The binder covered a patch of helix, strand and loop on a HIT domain-containing protein from Glaciecola, a surface where aromatic and aliphatic side chains lay beside charged ones.

Target sequence: MKFELDQRLQNDSFFVYKLPLSQVRLINDRQFIWCVLIPEINNITEIIELNEAQQAALWQESAMLSRALQKGFYPDKLNVAAIGNIVSQLHVHHLCRFKVDIAWPAPVWGRQPMVGYEENKHGMLSEKISKLLKEQQSL

Starting binder, a nanobody (VHH) of 116 residues: EVQLVESGGGLVQAGGSLRLFCAASGFTVEDYLLAWLRQAPGKRREWVALIIDVEPIMYADSVKDRFTISRDNAKNTVSLQMNSLKPEDTAIYFCARPLGRNRYLWGQGTQVTVSS

Residues are numbered sequentially along each chain, without an antibody numbering scheme. The target's I33, F73, F98 and V100 formed the nonpolar part of the patch, and the binder met them mainly with its second complementarity-determining region (CDR2), helped by L33 in CDR1 and W47 in the framework. The target's R30, D101, E118 and K121 supplied the charges. Every structure and outcome here came from computer prediction, and none from an experiment.

## Step 1: L33M, P56V and Y104F

In the binder, L33 rested on target F73 and F98, P56 in CDR2 lay against target R30 and I33, and Y104 in CDR3 grazed target D76. Checked in silico, the three edits together looked like an upgrade, and this design became the current lead.

M33 now touched target F73 and Y74, V56 touched target I33 and Y117, and F104 had no lasting contact. Elsewhere, binder E30 reached target M124, binder E55 gained a hydrogen bond to the backbone of target E118, and binder V54 left target K121. Better nonpolar packing may explain the gain, but no single edit could be credited.

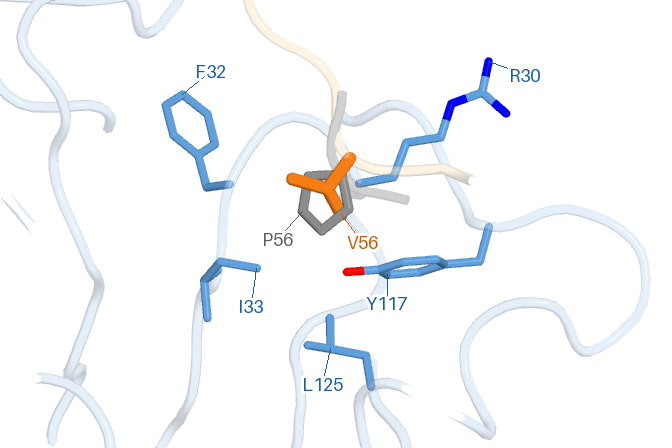
Binder edit P56V, with the old side chain in gray, the new one in orange, and target R30, F32, I33, Y117 and L125 in blue. Dashes in these pictures mark polar contacts in a single prediction; some don't hold up in repeat predictions, and the text doesn't count them.

## Step 2: M33N, L34M and P98I

Binder M33 lay against target F73 and Y74, its neighbor L34 had no stable contact, and P98 in CDR3 brushed target Y74. These edits left the predicted hold far looser than the current lead's, and they were dropped.

The binder could no longer be placed reliably. A polar asparagine beside two aromatic rings was a plausible cause, though either other edit could have contributed.

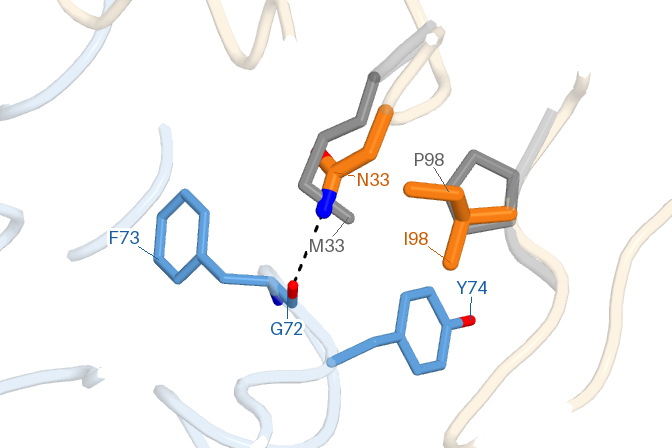
Binder edits M33N and P98I beside target G72, F73 and Y74.

## Step 3: V56Q

Binder V56 sat against target I33 and Y117. Swapping in glutamine was predicted to make a much weaker binder, so valine stayed.

No dependable pose emerged. A longer side chain ending in a polar amide probably suited this largely nonpolar spot poorly.

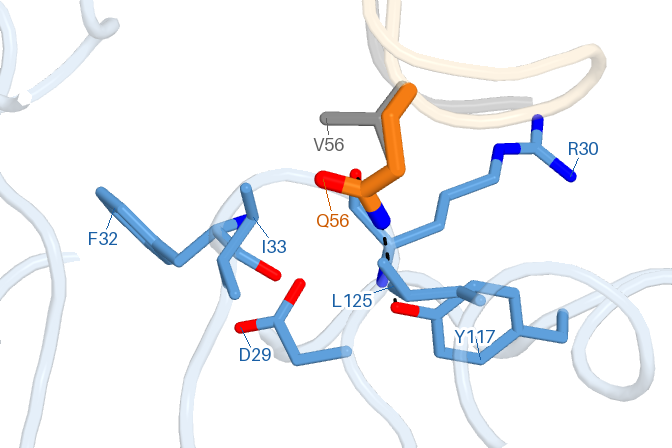
Binder edit V56Q with target R30, I33 and Y117 among the surrounding residues.

## Step 4: I57K

Binder I57, in CDR2, made no consistent contact with the target. In the prediction, the binder with I57K roughly matched the current lead, and the edit was not carried forward.

Lysine found no partner either. The side chain probably pointed away from the interface, where a new charge would matter little.

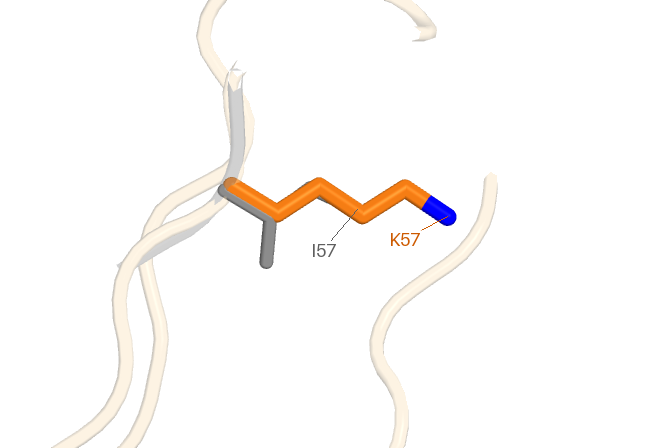
Binder edit I57K, with no target residue close enough to be drawn.

## Step 5: D53N

Binder D53, in CDR2, only skimmed target K121, M124 and L125. The computed expectation was that D53N weakened binding greatly, and aspartate was kept.

The variant's placement was uncertain. Asparagine has nearly the shape of aspartate but no charge, so a lost attraction to target K121 or a changed loop conformation might have been responsible. The light contacts alone did not explain so large a drop.

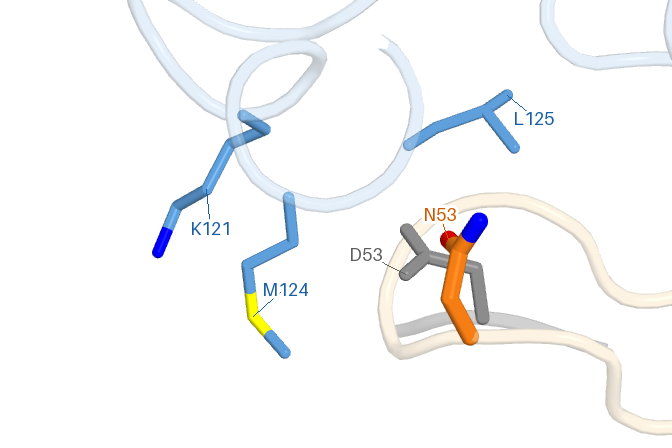
Binder edit D53N near target K121, M124 and L125.

## Step 6: M33I

Binder M33 spanned target F73 and Y74. For M33I, the model indicated impaired binding, and the current lead stood.

Isoleucine kept target F73 but lost Y74. It is nonpolar like methionine but branches close to the backbone, which suggested that shape mattered for meeting both rings.

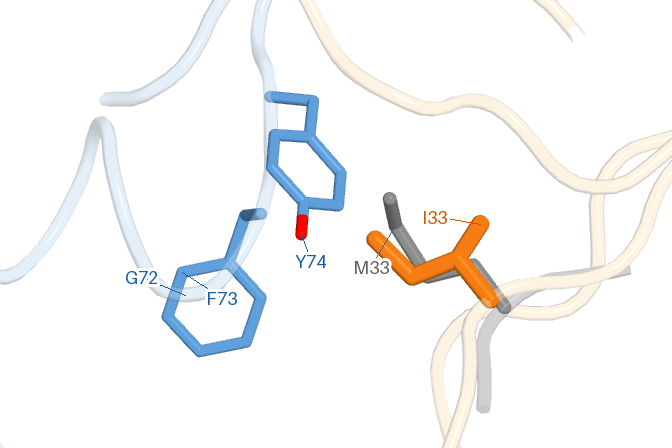
Binder edit M33I next to target G72, F73 and Y74.

## Step 7: L50F

Binder L50, in CDR2, nestled against target F98 and V100. Tested computationally, L50F looked like a large downgrade and was set aside.

The model gave no trustworthy arrangement of the two proteins. Phenylalanine preserved the nonpolar character, so its larger, rigid ring probably overfilled the space.

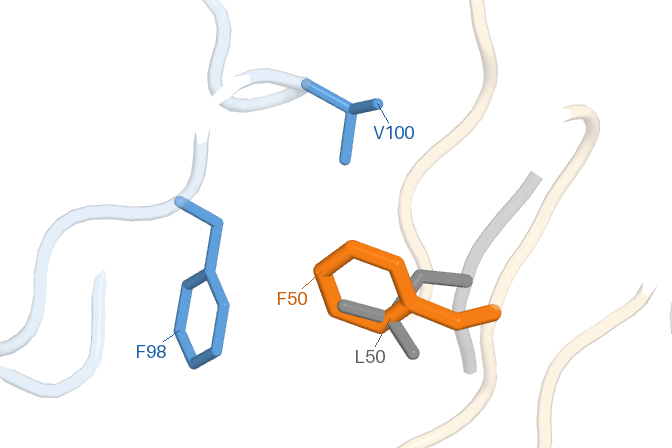
Binder edit L50F beside target F98 and V100.

## Step 8: M58L

Binder M58, in CDR2, lay along the target loop bearing F98, V100 and D101. M58L left the modelled grip much looser than that of the current lead, which kept its methionine.

No clear pose was found. Leucine is similar in size, so the loss hinted that this site needed methionine's slender, flexible chain.

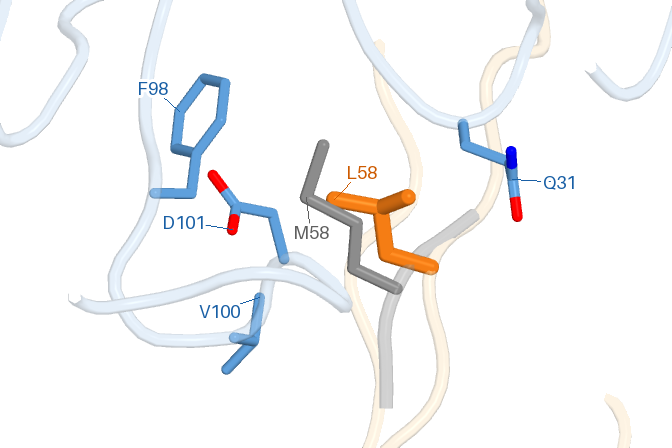
Binder edit M58L with target Q31, F98, V100 and D101.

## Step 9: M58V

The same binder methionine, in contact with target F98, V100 and D101, was next changed to valine. The swap was predicted to leave a far weaker binder and was discarded.

The complex was again too uncertain to read contacts from. Valine is shorter and branched, and it presumably could not follow the target loop as methionine did.

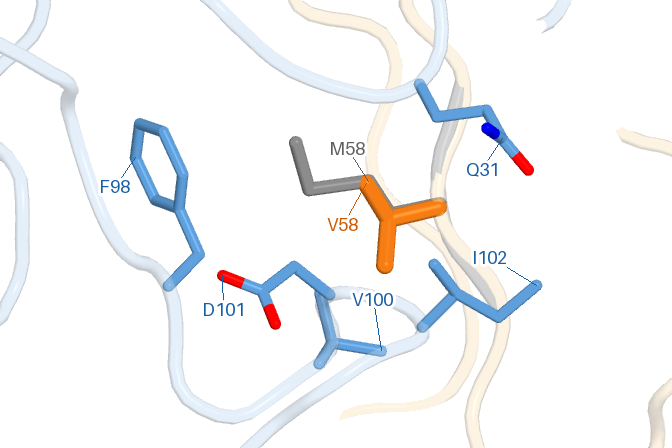
Binder edit M58V, laid onto the earlier design's pose, with target Q31, F98, V100, D101 and I102.

## Step 10: M33F

This edit put an aromatic ring where binder M33 met target F73 and Y74. As modelled, the binder with M33F underperformed the current lead by a wide margin and was not kept.

It had no reliable placement. Aromatic rings often pack well together, but there may have been too little room for another here.

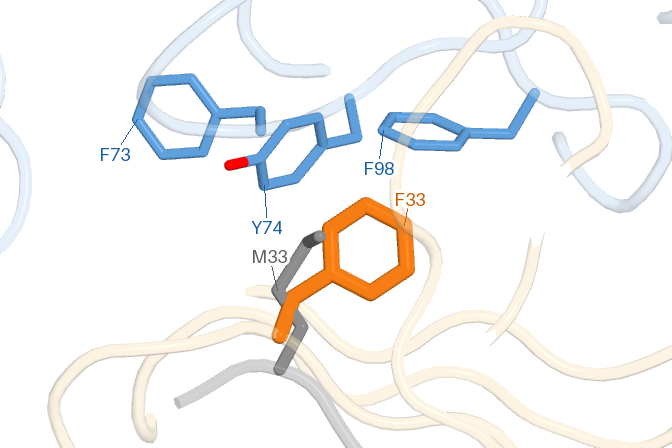
Binder edit M33F near target F73, Y74 and F98.

## Step 11: E55D

Binder E55, in CDR2, touched target R30, Y117, E118 and K121. It formed a salt bridge with R30 and a hydrogen bond to the backbone of E118, while lying near that residue's like charge. The prediction was that E55D weakened binding, so glutamate remained.

Aspartate retained the salt bridge and the contacts with target Y117 and K121, but it lost the hydrogen bond and stayed near the charge of E118. Binder L50 also slipped off target V100. With the charge unchanged, the shorter reach was the likely cause.

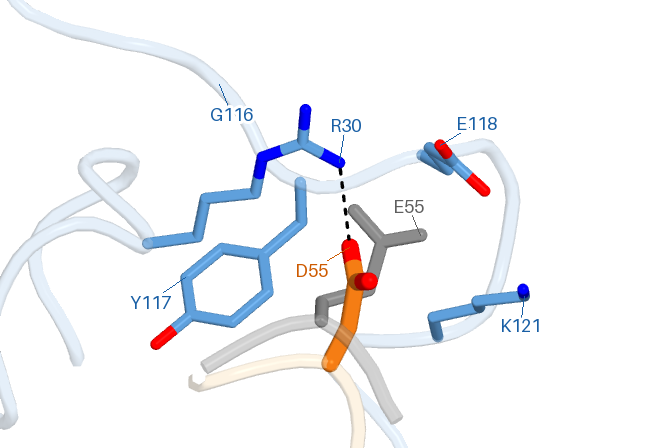
Binder edit E55D among target R30, Y117, E118 and K121.

## Step 12: G100L

Binder G100, in CDR3, made only glancing contact with target Y74. The calculation for G100L showed impaired binding, and glycine stayed.

The variant could not be positioned with confidence. Glycine takes little space and permits unusual backbone angles, and the loop may have relied on either property.

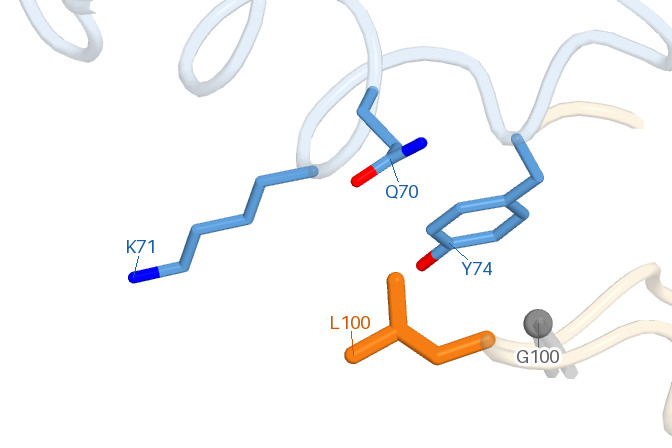
Binder edit G100L beside target Q70, K71 and Y74.

## Step 13: M58H

Histidine replaced binder M58 where it rested on target F98, V100 and D101. In silico, M58H looked like a severe downgrade, and the current lead was unchanged.

No credible pose resulted. A polar ring had fared as poorly as the branched aliphatic side chains, supporting the inference that this site preferred a long, flexible, nonpolar one.

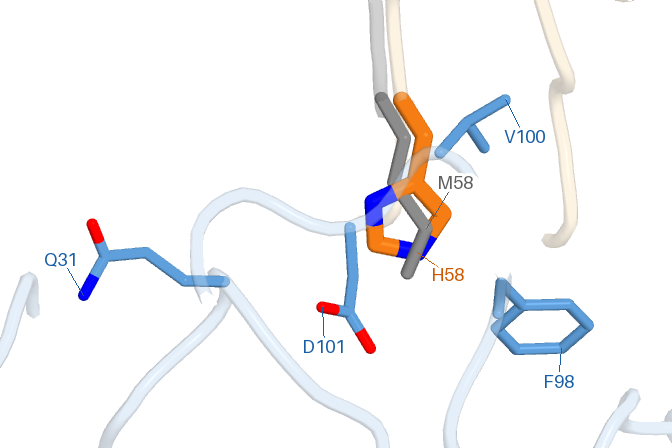
Binder edit M58H next to target Q31, F98, V100 and D101.

## Step 14: P98L

Binder P98, in CDR3, scarcely reached target Y74. P98L left the predicted hold tighter, and the variant became the current lead.

Leucine packed against target Y74, while binder M33 added target F98 and binder V56 added target R30. The longer nonpolar side chain probably filled space beside the tyrosine, although freeing the backbone from proline may also have helped.

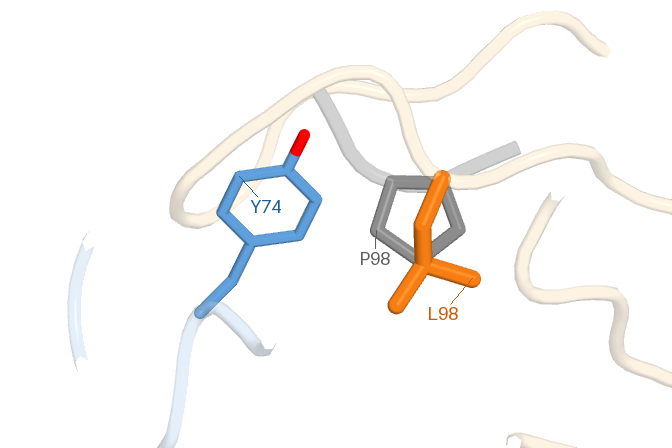
Binder edit P98L beside target Y74.

## Step 15: G100R

Binder G100 still lay just within reach of target Y74. Swapping in arginine gave a weaker binder in the prediction, so the edit was dropped.

Arginine did settle against target Y74, but binder L98 lost that contact and binder V56 lost target R30. The new contact seemed to displace existing ones. As with leucine here, added bulk or reduced loop flexibility could have been the cause.

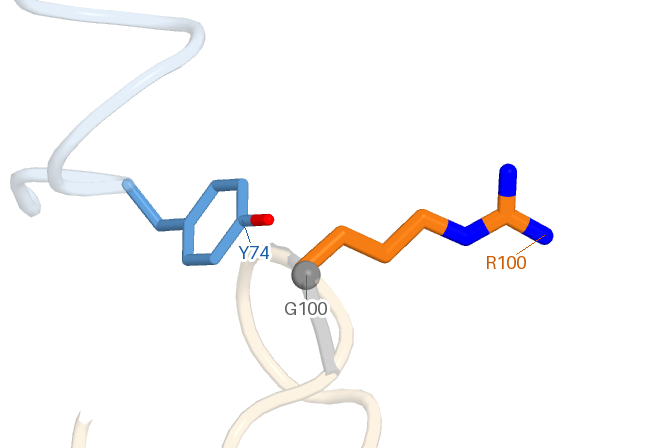
Binder edit G100R near target Y74.

## Step 16: M33P

Binder M33 now touched target F73, Y74 and F98. The binder with M33P was predicted to outbind the current lead by a large margin, and it took over that place.

Proline held target F73 and Y74, while binder L98 picked up target F98. Binder Y32 gained target Y74, and binder W47 gained target K99. In exchange, binder E30 left target M124, and binder E55 and V56 stopped packing against target R30. The compact ring may have stiffened CDR1 and let its neighbors approach, meeting both aromatics as isoleucine had not, without the bulk of phenylalanine.

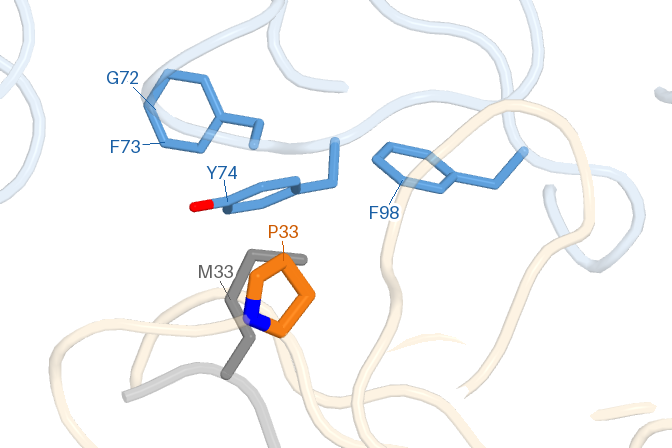
Binder edit M33P with target G72, F73, Y74 and F98.

## The resulting design

The best design overall carried L33P, P56V, P98L and Y104F relative to the start. Its predicted binding was far better than the starting binder's, and its interface was modelled with confidence.

Final sequence: EVQLVESGGGLVQAGGSLRLFCAASGFTVEDYPLAWLRQAPGKRREWVALIIDVEVIMYADSVKDRFTISRDNAKNTVSLQMNSLKPEDTAIYFCARLLGRNRFLWGQGTQVTVSS

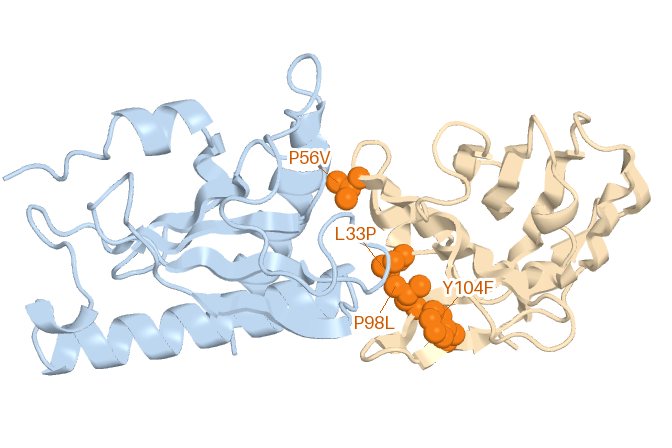
The whole final complex, with the target in pale blue, the binder in pale orange, and the side chains that differ from the start as orange spheres.

## What the target wanted

The predictions favored closely fitted nonpolar side chains. Target F73 and Y74 were best met by a compact proline at binder position 33, supported by Y32. Binder W47, L50, I52, M58 and L98 together covered target F98 and V100, with flexible methionine preferred at 58 and leucine preferred over proline at 98. The binder's small, nonpolar V56 suited target I33 and Y117.

Among the binder's polar residues, the predictions favored aspartate at 53 and glutamate at 55, the latter long enough to reach the backbone of target E118. In the final model, binder R101 and N102 also made backbone hydrogen bonds to target P75 and D76, respectively, though no edit tested them.

The binder changes that the predictions disfavored were phenylalanine at 33 or 50, isoleucine at 33, polar glutamine at 56, branched side chains or histidine at 58, removal of the charge at 53, a shorter acid at 55, and large side chains in place of G100.